Biochemist: What are we starting from?

The target, bacterial small ribosomal subunit protein uS17: MKKLKGTIVSDKMEKTRVVEISRLKKHSLYKKFIKVTRRFKAHDEKNEYKTGDEVIIEETRPISKDKRWKIVEKTKENKASEANETNEANEASEANEAIS

The starting minibinder, 79 residues long: DDDFGEYSREEYLEMGYYLLNGLREVRRKMPSPYVERKFNALQIAIRFTEAGLMSAEDDENFMVLMVKIFDIIVAFRNQ

Structural biologist: The binder's N-terminal loop lays F4 against the target's I21, R23, V36, R38 and F40. Its first and third helices gather around the target's L24 and F33, with the third also running past L4 and K5. The second helix meets acidic residues in the target's helical tail. All structures and effects here come from prediction, with no experiment to confirm them.

Biochemist: The first step is E to M at position 60. What happens?

Structural biologist: It is predicted to boost binding, and becomes the baseline. On the third helix, E60 touches the target's L4, hydrogen-bonds to the K5 backbone and forms a salt bridge with R23. Methionine gives up those polar links and lies against K3, L4, K5 and I56 as the binder resettles. Lysines have long hydrocarbon stems, so this patch probably suits a nonpolar partner despite its charge.

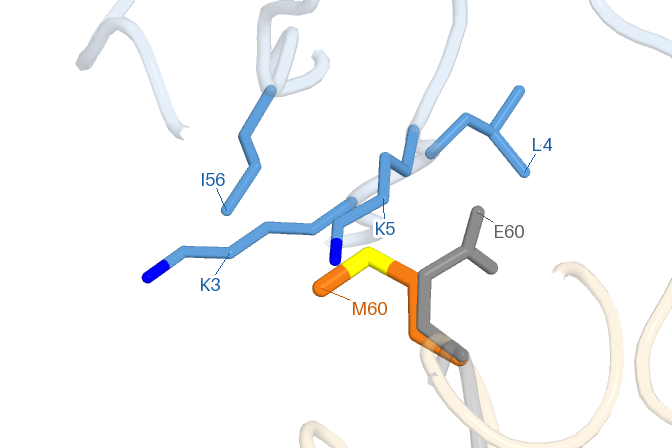
E to M at position 60 beside target K3, L4, K5 and I56, with the old side chain gray, the new one orange and target residues blue. These views use one predicted model apiece and draw its polar contacts as dashes; the text goes by what most predictions agree on, which may be fewer bonds.

Biochemist: What about M to F at position 15?

Structural biologist: That is predicted to be neutral, so M15 stays. From the first helix, methionine contacts the target's L24 and F33. The ring keeps both and reaches K25, but the binder's Y18 loses the target's K32 and its R37 loses E88. Gains and losses may cancel.

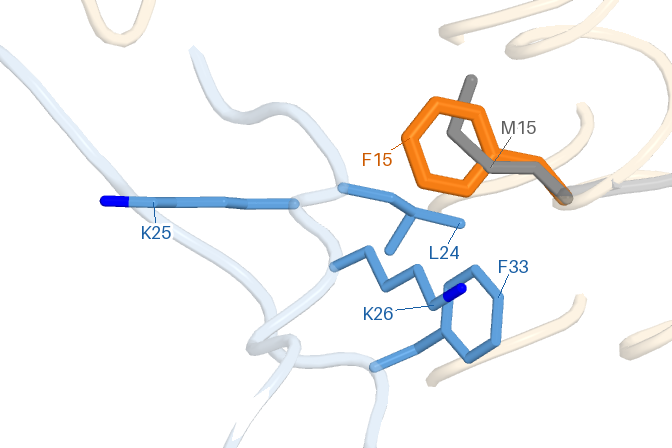
M to F at position 15, with target L24, K25, K26 and F33.

Biochemist: And M to S at position 15, with L to V at position 19?

Structural biologist: The pair is predicted to be harmless, without earning a place. Serine still meets the target's L24 and F33, while valine only grazes L24, which leucine rests against. Bulk at these first-helix positions seems dispensable.

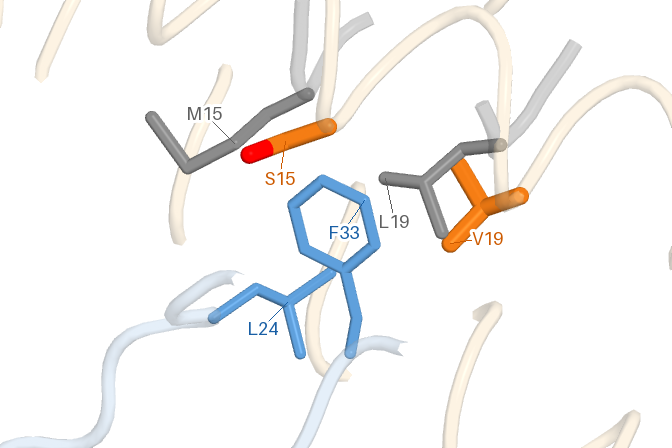
M to S at position 15 and L to V at position 19, with target L24 and F33.

Biochemist: In the loop, how does Y to S at position 7 fare?

Structural biologist: Predicted binding is about the same, and the baseline stands. Tyrosine leans on the target's R23 and hydrogen-bonds to the L24 backbone. Serine hydrogen-bonds to R23 instead, so one polar link may substitute for another.

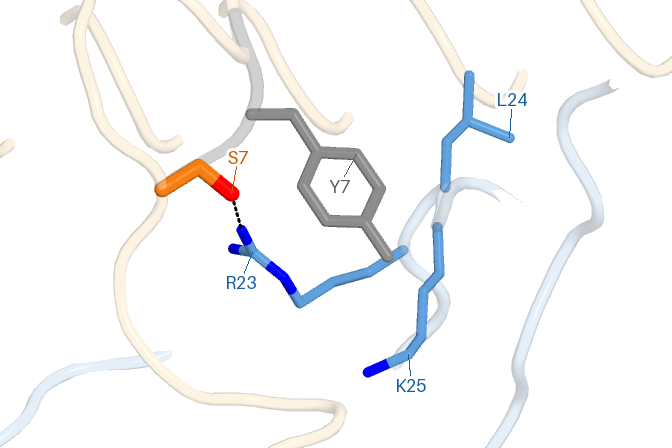
Y to S at position 7, with target R23, L24 and K25.

Biochemist: Next come D to P at position 3 and K to R at position 68.

Structural biologist: Together they are predicted to be beneficial, and both enter the baseline. Proline gives up aspartate's salt bridge to the target's K25, but lies against K25 and V36 and makes a backbone hydrogen bond to R23, while the binder's F4 loses one. On the third helix, K68 has no lasting partner by this stage, whereas arginine pairs with the target's E54. A stiffer loop or the new charge pair could be responsible, and this step cannot separate them.

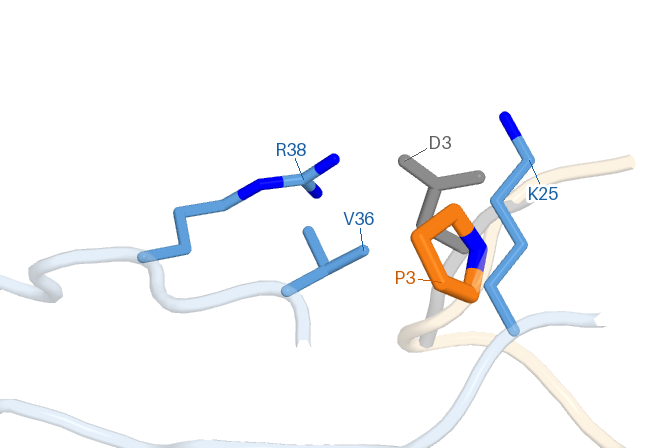
D to P at position 3, with target K25, V36 and R38.

Biochemist: What follows from F to M at position 4, with E to M at position 14?

Structural biologist: That design is predicted to bind worse and is dropped. M4 keeps much of the ring's neighborhood but misses the target's V36 and T37, and the binder's D2 loses its salt bridge with R38. On the first helix, M14 still touches the target's K26 but lacks glutamate's salt bridge to it and its contact with F33. Either substitution could contribute.

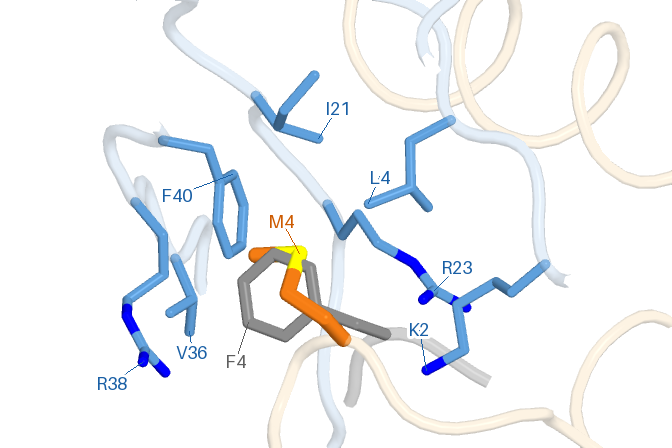
F to M at position 4, with target K2, L4, I21, R23, V36, R38 and F40.

Biochemist: And F to E at position 4?

Structural biologist: It is predicted to be deleterious, so F4 remains. Glutamate keeps the backbone hydrogen bond to the target's K2 and touches L4, but abandons the patch formed by I21, R23, V36, T37, R38 and F40. The nearby arginines yield no salt bridge to it. The site apparently wants nonpolar surface more than opposite charge.

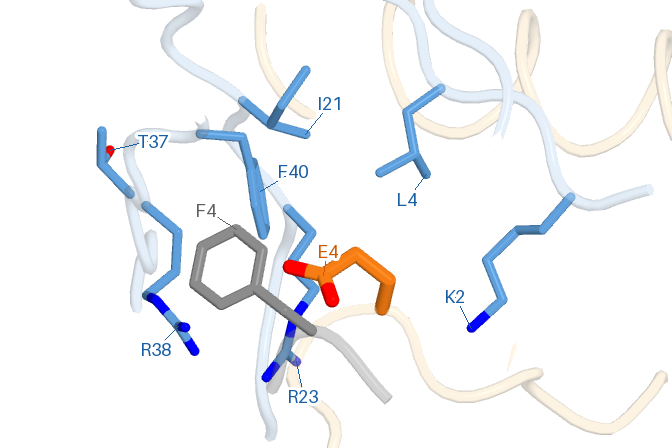
F to E at position 4, with target K2, L4, I21, R23, T37, R38 and F40.

Biochemist: How about Y to W at position 7?

Structural biologist: This is expected to be a weaker binder, and we keep tyrosine. Tryptophan rests on the target's L24 and K25 but loses the hydrogen bond to the L24 backbone, and the binder's P3 loses its own to R23. Since serine is tolerated, a hydroxyl may matter more here than a large ring.

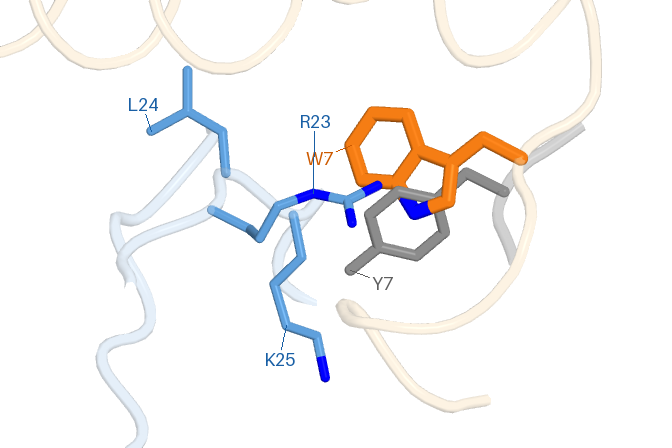
Y to W at position 7, with target R23, L24 and K25.

Biochemist: Now take D to E at position 2 and Y to D at position 34.

Structural biologist: The combination is predicted to diminish binding and is set aside. D2 forms a salt bridge with the target's R38, while the longer glutamate merely brushes K2. On the second helix, Y34 skims the target's E82 and E85, and aspartate ends up near the like-charged E91. A loosened loop and repulsion are both plausible causes.

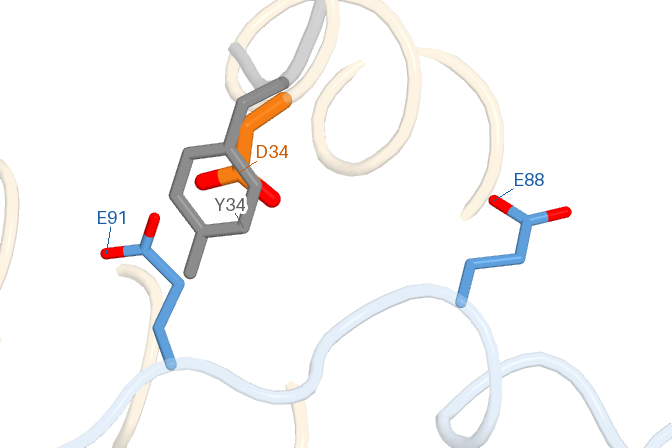
Y to D at position 34, with target E88 and E91.

Biochemist: What does E to P at position 14 do?

Structural biologist: It is predicted to be harmful, so E14 is retained. Glutamate's contact with the target's K26, salt bridge included, disappears, and proline hardly reaches F33. Proline also lacks the amide hydrogen a helix uses, so backbone strain may add to the cost.

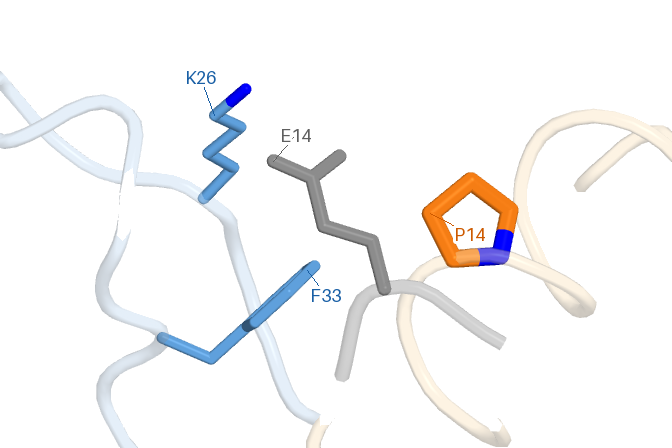
E to P at position 14, with target K26 and F33.

Biochemist: And R to Q at position 37, with R to H at position 68?

Structural biologist: Predicted binding hardly moves, and the baseline holds. Neither residue at 37, on the second helix, has a consistent partner in this comparison. Histidine at 68 loses the salt bridge to the target's E54, which suggests that bridge is not essential.

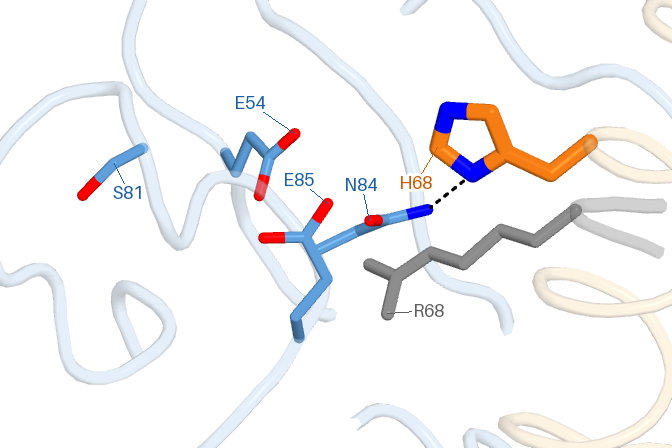
R to H at position 68, with target E54, S81, N84 and E85.

Biochemist: What about M to I at position 15?

Structural biologist: It is predicted to be neutral and is not adopted. Isoleucine meets the target's L24 and F33 just as methionine does. With phenylalanine and serine also accepted, this position looks permissive.

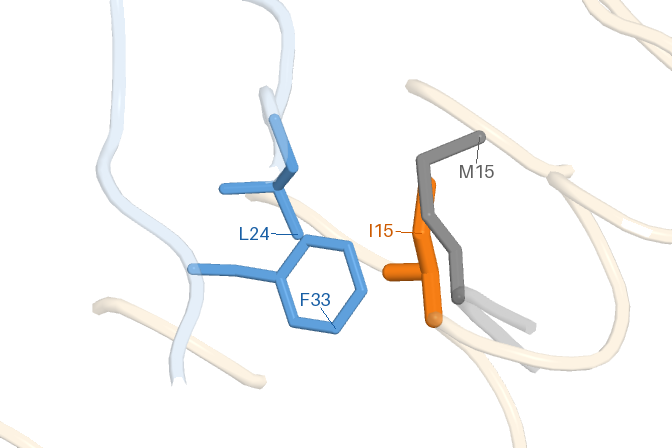
M to I at position 15, with target L24 and F33.

Biochemist: Then Y to V at position 34?

Structural biologist: The substitution is predicted to be harmless, leaving the baseline as it is. Tyrosine's glancing contact with the target's E82 and E85 vanishes, and probably offers little to begin with.

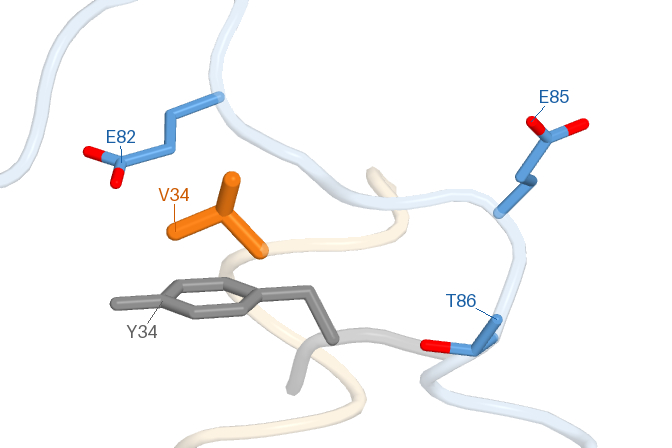
Y to V at position 34, with target E82, E85 and T86.

Biochemist: And Y to D at position 34 by itself?

Structural biologist: Binding is predicted to be essentially unchanged, and Y34 stays. Aspartate just brushes the target's E85 this time. The earlier paired loss therefore points toward D to E at position 2, or toward the combination.

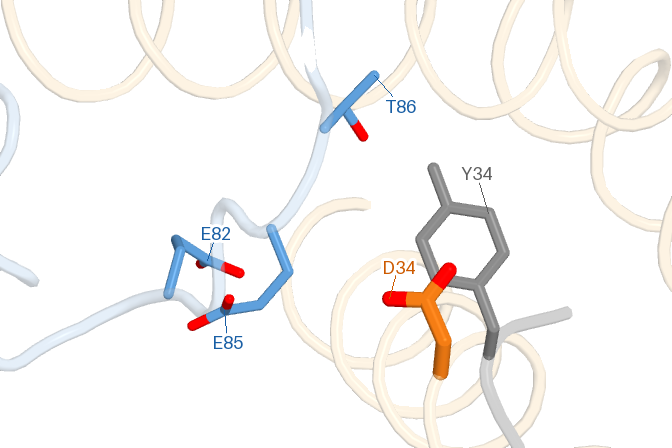
Y to D at position 34, with target E82, E85 and T86.

Biochemist: How does F to M at position 4 fare alone?

Structural biologist: It is predicted to bind worse and is discarded. Again methionine misses the target's V36 and T37, while the binder's D2 lets go of R38 and its P3 of K25. So this substitution is costly even with E14 intact. The broad, rigid ring probably seats the surrounding loop as well as itself.

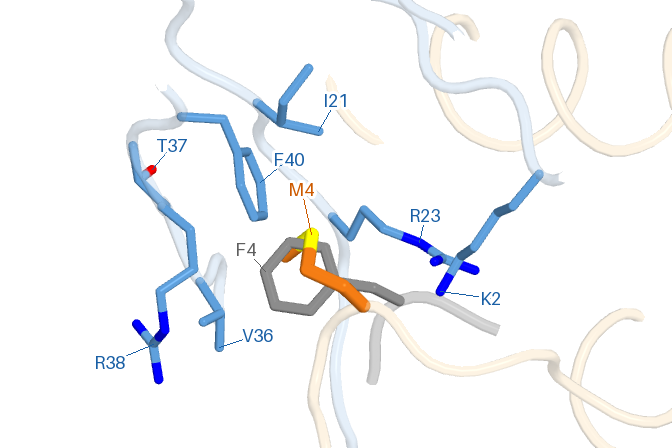
F to M at position 4, with target K2, I21, R23, V36, T37, R38 and F40.

Biochemist: What comes of M to L at position 60?

Structural biologist: Leucine is predicted to be helpful and joins the baseline. It touches the same target residues, K3, L4, K5 and I56, so its own contacts do not explain the gain. Elsewhere, the binder's D2 adds a salt bridge with the target's K2, and its F4 reaches L4. Perhaps a less flexible side chain settles this corner.

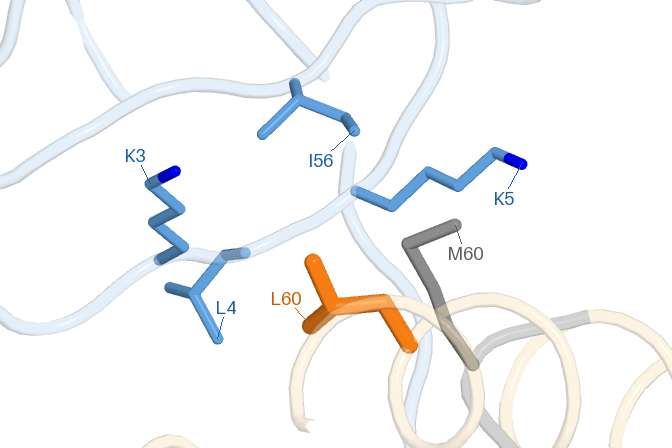
M to L at position 60, with target K3, L4, K5 and I56.

Biochemist: And D to E at position 58?

Structural biologist: The predicted effect is neutral, so D58 is kept. This third-helix aspartate has no regular partner, and glutamate reaches S100 at the very end of the target, probably too peripheral to matter.

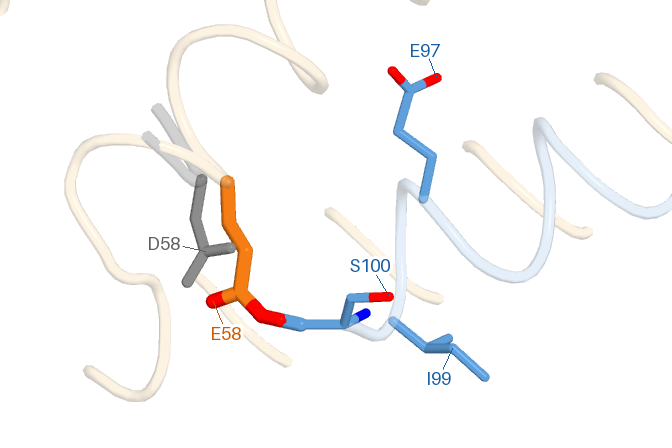
D to E at position 58, with target E97, I99 and S100.

Biochemist: What about V to Q at position 67?

Structural biologist: That is expected to be a far weaker binder, and valine stays. From the third helix, V67 nestles against the target's S22, R23, L24 and K35. Glutamine keeps only S22, and as the binder shifts, its M15 also loses the target's L24. A longer, polar side chain seems to fit badly in this snug spot.

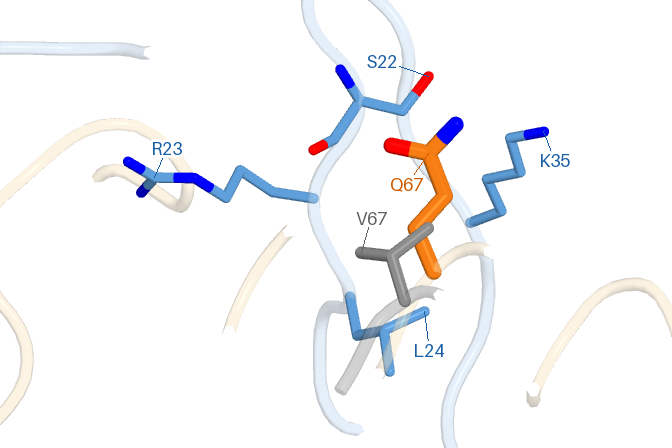
V to Q at position 67, with target S22, R23, L24 and K35.

Biochemist: Which design comes out best overall?

Structural biologist: The one carrying D to P at position 3, E to L at position 60 and K to R at position 68. It is predicted to bind far better than the start, with a confidently modelled interface.

Its sequence is: DDPFGEYSREEYLEMGYYLLNGLREVRRKMPSPYVERKFNALQIAIRFTEAGLMSAEDDLNFMVLMVRIFDIIVAFRNQ

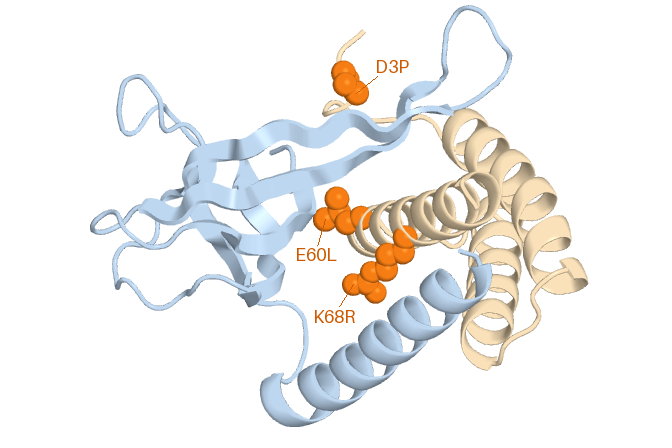
The whole final complex, with the target pale blue, the binder pale orange and side chains that differ from the start as orange spheres.

Biochemist: So what does this target want from a binder?

Structural biologist: The predictions favor nonpolar anchors, even on this lysine- and arginine-rich surface: phenylalanine at binder position 4 against the target's I21, V36 and F40, leucine at 60 against L4 and I56, and compact valine at 67 beside L24. Around them, they favor keeping aspartate at 2 for the target's R38, a hydroxyl at 7 and glutamate at 14 for K26. Proline at 3 and arginine at 68 are supported only as a pair. The binder's Y18, M63, F70 and D71 also line the modelled interface, but are never varied.

Positions 15, 19, 34, 37 and 58 tolerate the substitutions tried. The predictions argue against glutamate at 60, methionine or glutamate at 4, tryptophan at 7, proline at 14 and especially glutamine at 67.